Nanobody design against DsrO

A glutamate on a short helix sits among leucine, methionine and proline side chains on the surface of DsrO, a putative sulfite reductase-associated electron transfer protein from bacteria. That patch is the target site for the nanobody described here. All structures and binding effects below are computed, and none has been measured.

Target sequence: MNEQRREFIRLAGMGFLASVGATCGLMSSAPLEATDLTVFADSGNGAVRWGMLVDTRKCREGCNKCIESCHTVHNVPDFASAKERVQWIEKRPVASLFSERKALPAQSATLPALCNHCAKAPCVTACPTSAIFRRYDGIVGLDFHRCIGCRACMTACPYSAISFNWKAPRPAIKSLSDGYPTREQGMVEKCNFCSERLAKGLMPACAESCPEHALVFGNLNDPASEIRTLLASSRTLQRKAEQGTKPSVFYII

Starting nanobody: QVQLVESGGGLVQPGGSLRLSCVDSRSDPTPSGTNWYRQAPGKERELVAALLLGGSTDYADSVKGRFTISRDNAKNTVYLQMRDLKPEDTAVYYCNLYPRLGESSSPWGQGTQVTVSS

Modelled complex:
């Protein structure tokens, strides 16, 4: 996306309608959740801004491959009790993802939901030890050594994207992966956009494991990237965009 | 550059078996998701089998129970073992890798022809 299209894109239903007074052309039936195009700012060649796009039209009913892969590679414990459940990614009912009722072309009753890696992340602001922080590439990371277990970040996150280890996680991990450290009782954990995999030149596990290619990961600051091409050519929404968090996760509708 | 070579196709009678191979000749073959597709004459290319991270697999309904996808990491090869082949399995079979960070989608190779007839 280039600068000469900025006015049209700001008028094409982008972002909070009331916050900037512009729309991104009403490409969505949910006017309060329009895409925040400020994430598309051309930063030049040196800056990376990671994002994820979920194509709601491709997500297969009853499929949990993104969850299985993510939780396997990150040693996410599998607790039976809902109150003890730890999740980095989950599939949630379509109605629970967006603040407004929508006629989505989704083929699945549920869609993937993960940390939105917000540019204005309330979990970062809330963390008293800076265990949660925002990287220069836009990833909202978590340093487990600094976490004191206060759960302020869970209260601050409007997406419920952060989990807490109420019980020791290791006994609930059936097959231990060497690729990522286990956590301990009393600390939080969340999706990290697979930063350890990115450092090795690999894509996020959830995106790689989707048989329908419904999850697209890429650099939002690269106009030639697949994610930017899809954002420019598709109607998209962000979850709870009116909260001002500036999510880096987008949904094609 | 990505260099995938499909092989192992041929002519087989109904009920027969074939094992297709997808060899990744890259110099740094970090594990990536590998999928098998097929395209019959006059039809769109369709997903047949996927080998996913964590060892999970996914299969098209038409081949479940008959086809098995597997990987030999020592040879950088992904196999599609096809059993109980049927005439409707006749197609050109392709493999493709999930792209690495910063790569474009892998181009399709030549594929390998599978023909099932009596």

Numbering runs sequentially along each chain, without an antibody scheme. Each design mutates the template, meaning the best nanobody so far.

R100H replaces a CDR3 arginine that only grazes target Gly201 and Met203. The design comes out far behind in the prediction. It has no reliable docked position, a loss that the arginine's sparse contacts do not explain.

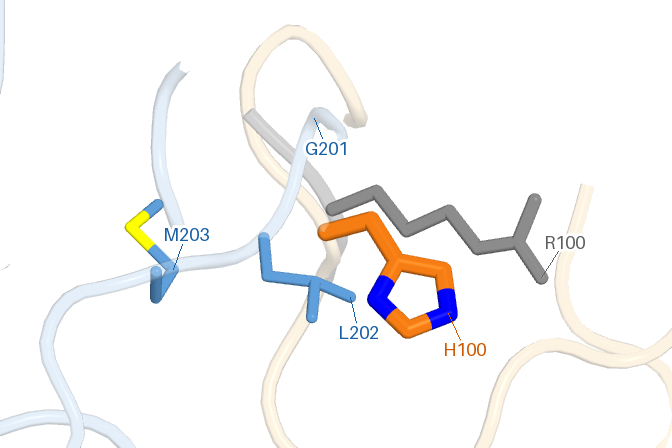
R100H beside target Gly201, Leu202 and Met203, with the old side chain gray, the new one orange and target residues blue. Only one of the repeated predictions is pictured each time, with dashes for its possible hydrogen bonds; the text goes by what most predictions agree on, which may be fewer bonds.

G33A adds a methyl group in CDR1, where the glycine backbone hydrogen-bonds to that helical glutamate, target Glu208. The prediction puts this design far ahead, and it becomes the template. Ala33 keeps the bond and also packs against Glu208, probably filling a small gap while steadying the backbone.

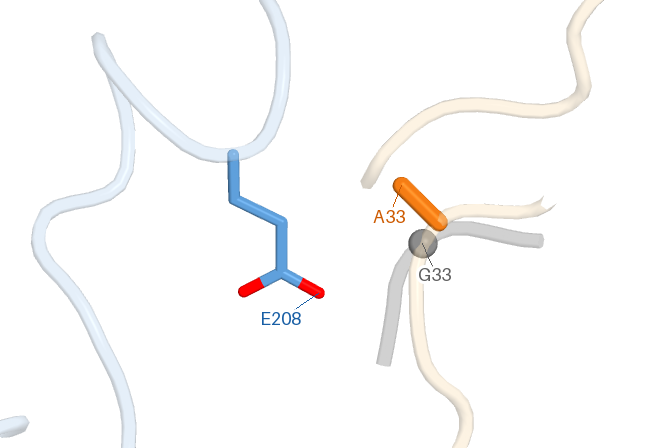
G33A beside target Glu208.

Y98G removes a CDR3 ring that lies against target Met203, Ala207, Glu208 and His213. This design falls far behind. Gly98 hardly reaches Glu208 and the nanobody shifts on the target, suggesting that the ring helps seat it.

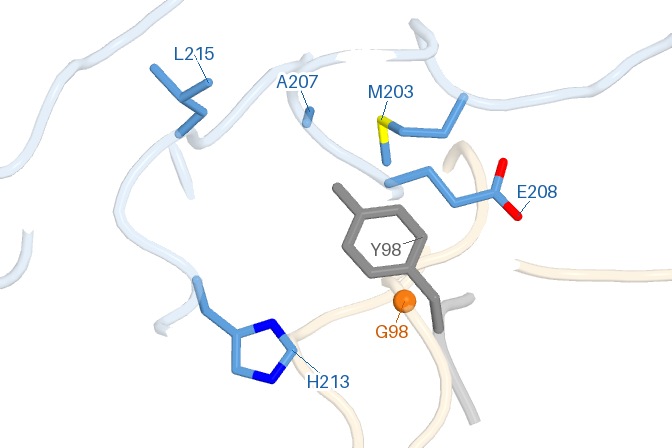
Y98G with target Met203, Ala207, Glu208 and His213.

T30R lengthens a CDR1 residue that rests on target Leu202. The result trails the template by a wide margin. Arg30 keeps that contact and bonds to the backbone of target Lys200, but hydrogen bonds from binder Asn35 to target His213 and binder Ser56 to target Lys65 disappear. The local gain seems to cost too much elsewhere.

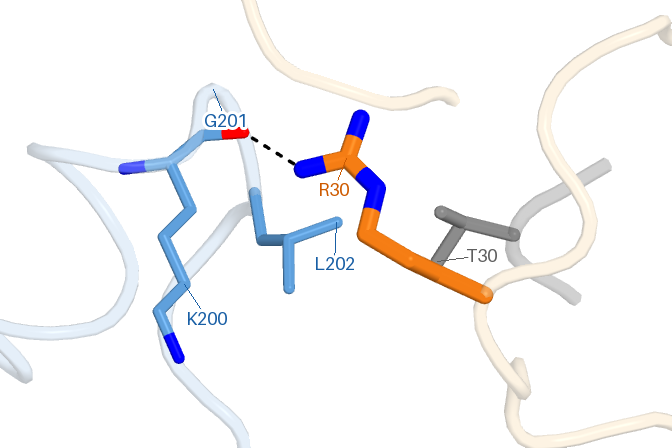
T30R with target Lys200, Gly201 and Leu202.

L53Y puts a ring in place of a CDR2 leucine that contacts target Ala205 and Glu208. It comes out behind in the prediction. Tyr53 packs against target Val73, Arg197 and Glu208 and hydrogen-bonds to Arg197, but leaves Ala205. A compact aliphatic side chain may fit this spot better.

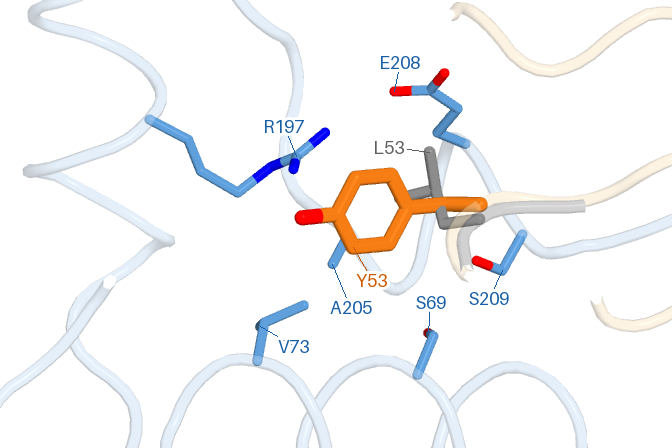
L53Y with target Val73, Arg197, Ala205 and Glu208.

Y98R swaps the tyrosine on target Met203, Ala207, Glu208 and His213 for a flexible, charged residue. The design lands far behind. Arg98 lies along Glu208 and bonds to the backbones of target Glu208 and Cys210, which apparently cannot replace the ring's broad packing.

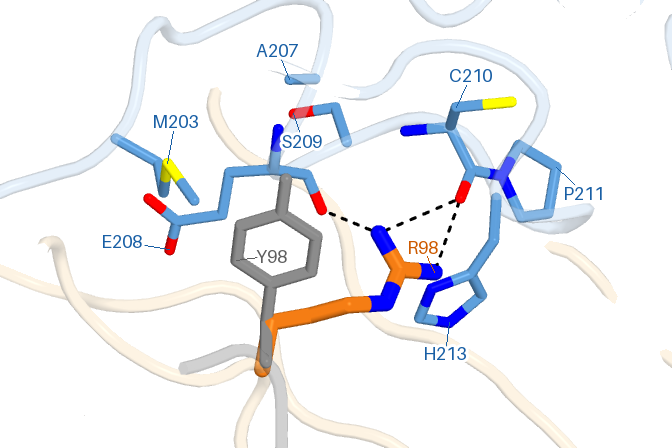
Y98R with target Met203, Glu208, Cys210 and His213.

P99D/L101S changes CDR3, where Pro99 brushes target Met203. Binder Leu101 nestles among target Trp50, Leu198, Gly201 and Met203, bonding backbone to backbone with Gly201. The pair comes out far behind, with no dependable pose. Lost hydrophobic packing is a likely cause, though removing the proline could also loosen the loop.

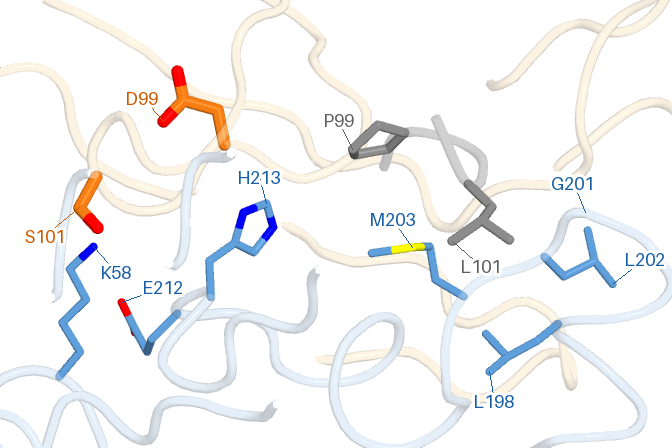
P99D/L101S laid onto the template's pose, near target Leu198, Gly201 and Met203.

A33L/L53N enlarges the alanine on target Glu208 and puts an amide where leucine meets target Ala205 and Glu208. The prediction places it far behind. Leu33 still touches Glu208 but loses its backbone hydrogen bond, while Asn53 only skims target Ser69 and Glu208. Crowding at 33, lost packing at 53, or both could be responsible.

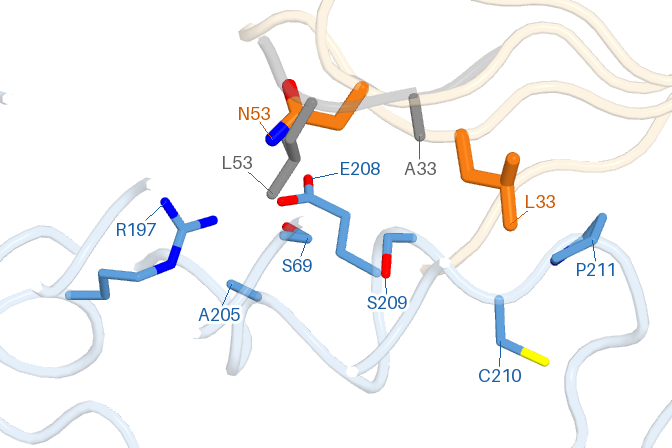
A33L/L53N with target Ser69, Ala205 and Glu208.

S32H/L53N replaces a CDR1 serine in light contact with target Glu208, along with the same leucine on Ala205 and Glu208. This design finishes far behind. His32 finds no stable partner, Asn53 makes only glancing contacts, and binder Ala33 loses its bond to Glu208. The hold around the glutamate appears to loosen, though neither mutation is tested alone.

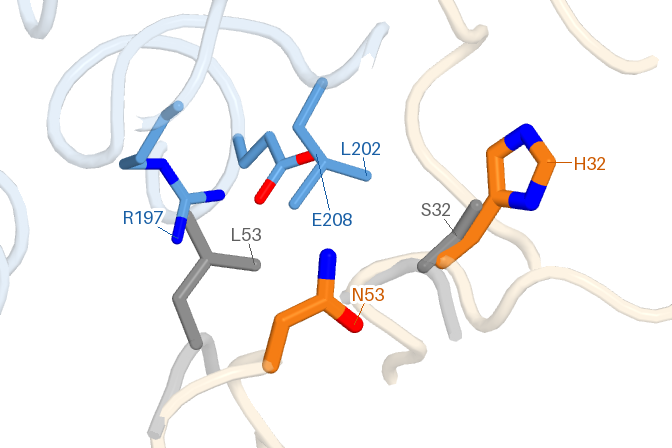
S32H/L53N with the template laid onto the new pose, near target Arg197, Leu202 and Glu208.

P99Y/L101Q exchanges the proline beside target Met203 and the leucine in the hollow around target Trp50 and Leu198. It comes out far behind in the prediction, and no trustworthy complex emerges. Polar glutamine probably suits that hydrophobic hollow poorly, but the proline change again prevents assigning the blame.

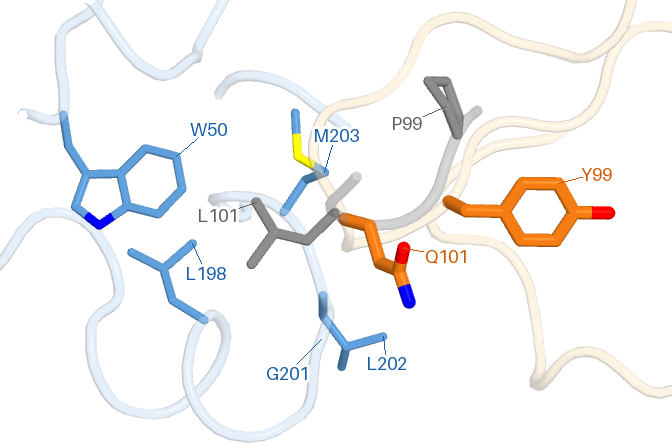
P99Y/L101Q laid onto the template's pose, near target Trp50, Leu198 and Met203.

L53I/S105R reshapes the leucine on target Ala205 and Glu208 and replaces a CDR3 serine with no lasting target contact. The design comes out ahead, and both mutations join G33A in the template. Ile53 stays on Glu208 while its backbone bonds to target Ser69 and Ser209, and Arg105 forms a salt bridge with target Glu226. Binder Ser56 also gains a bond to target Glu68. Either the charge pair or a better-seated CDR2 could account for the gain.

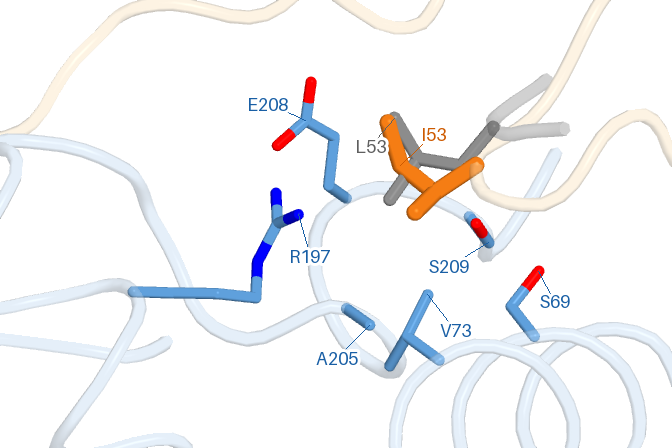
L53I with target Ser69, Ala205, Glu208 and Ser209.

T57S takes a methyl group from a CDR2 threonine whose backbone bonds to target Lys65. The prediction leaves it far behind the new template. Ser57 has no steady contact, binder Ser56 lets go of Lys65, and binder Ile53 loses its backbone bonds to the target. Threonine's branching may hold this stretch in shape.

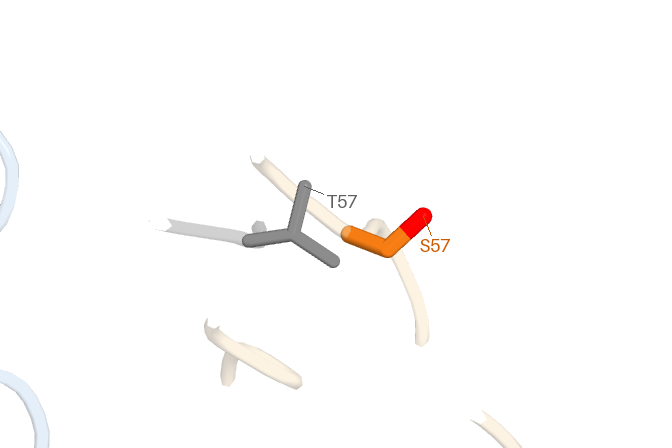
T57S, with no target residue close enough to be drawn.

N35D/I53R introduces charges at Asn35, which lightly touches target Pro211 and His213, and at Ile53, which meets target Ser69, Glu208 and Ser209. The design drops far behind and cannot be placed with confidence. Burying either charge may be costly, but there are no reliable contacts to show it.

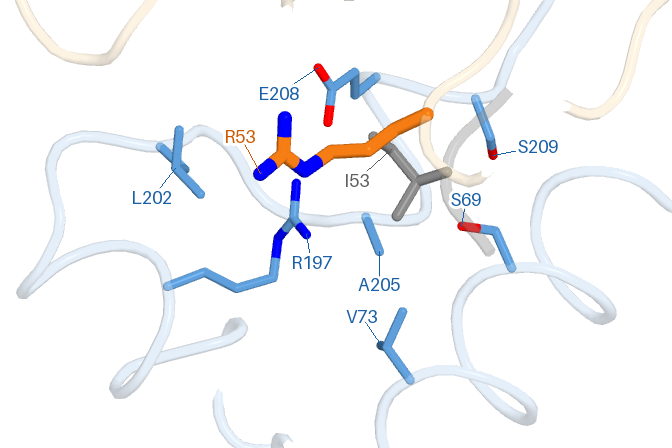
I53R with target Ser69, Arg197, Glu208 and Ser209.

S32F/S56A alters Ser32, on the fringe of target Glu208, and Ser56, which hydrogen-bonds to target Lys65 and Glu68. This pair comes out far behind. Phe32 makes little contact, Ala56 merely brushes Glu68, and the backbone bonds of binder Ile53 vanish. The missing hydroxyl at 56 is a plausible cause, although the new ring may contribute.

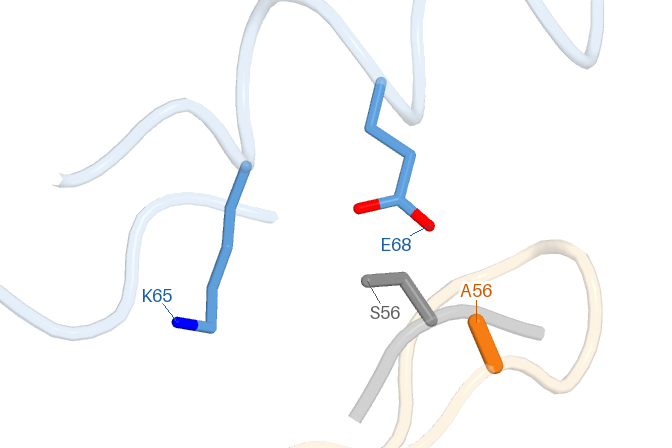
S56A with target Lys65 and Glu68.

I53Y/G54W places neighboring rings in CDR2, where Ile53 contacts target Ser69, Glu208 and Ser209 and Gly54 just reaches target Thr72 and Val73. In the prediction it ends far behind. Trp54 packs against target Ser69, Val73 and Ala205, but Tyr53 moves to target Leu202 and binder Ser56 loses its hydrogen bonds. The combined bulk probably displaces the loop.

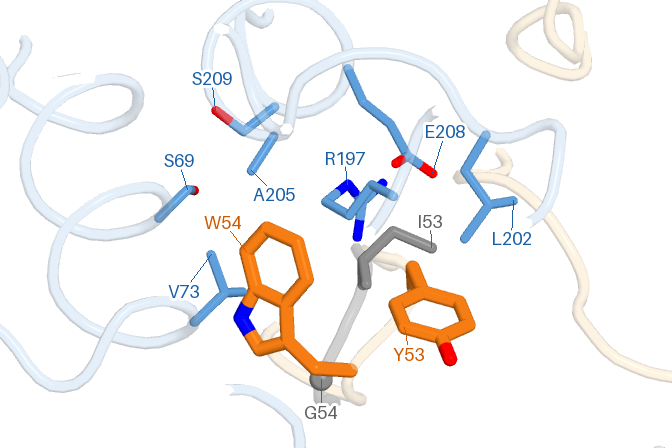
I53Y/G54W with the template laid onto the new pose, near target Ser69, Val73, Leu202 and Ala205.

G54F changes only the glycine at the edge of target Thr72 and Val73. The design comes out ahead and becomes the template. Phe54 packs on both residues, likely covering nonpolar helix surface that glycine leaves open. Binder Ile53 trades its backbone bonds for packing on target Ser69, and binder Ser56 releases target Glu68. Meanwhile binder Asn35 bonds to the backbone of target Pro211, and binder Arg105 to target His213.

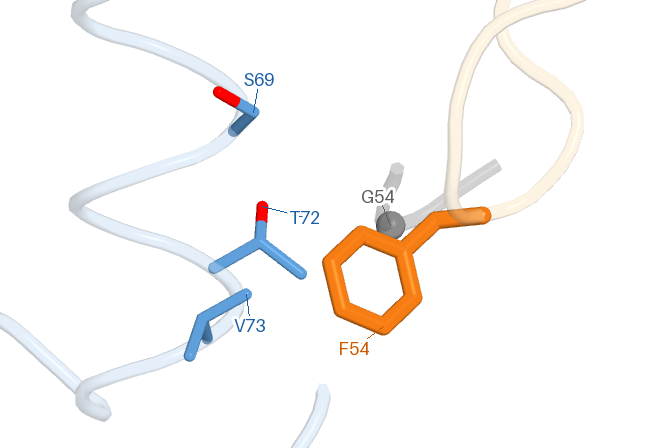
G54F with target Ser69, Thr72 and Val73.

The best design overall is G33A/L53I/G54F/S105R, which comes out far ahead of the starting nanobody in the prediction and has a confidently modelled interface.

Final sequence: QVQLVESGGGLVQPGGSLRLSCVDSRSDPTPSATNWYRQAPGKERELVAALLIFGSTDYADSVKGRFTISRDNAKNTVYLQMRDLKPEDTAVYYCNLYPRLGESRSPWGQGTQVTVSS

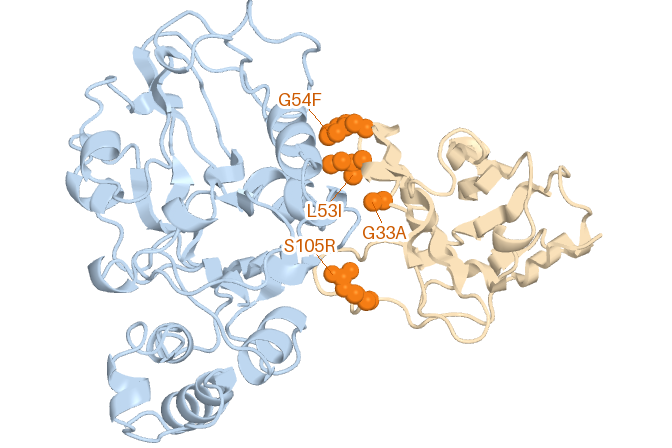
The final complex, with the target pale blue, the binder pale orange and side chains that differ from the start as orange spheres.

The predictions favor a binder that surrounds target Glu208 closely, with a small alanine at 33, an aliphatic residue at 53 and tyrosine at 98. They favor keeping Leu101 in the hydrophobic hollow by target Trp50, along with its loop neighbors Pro99 and Arg100. In CDR2, Phe54 covers target Thr72 and Val73, Ser56 and Thr57 bond to target Lys65, and Asp58, never varied here, pairs with target Arg60. Binder Arg105 complements target Glu226, though its benefit is not separated from that of Ile53.

The changes to avoid are removing the ring at 98, trimming Thr57, and placing arginine at 30, tyrosine at 53 or histidine at 100. Paired mutations argue less directly against bulk at 33 and polar residues at 53 or 101. On this target, a new contact seldom improves predicted binding when it displaces the packing around Glu208 or the hydrogen bonds to Lys65.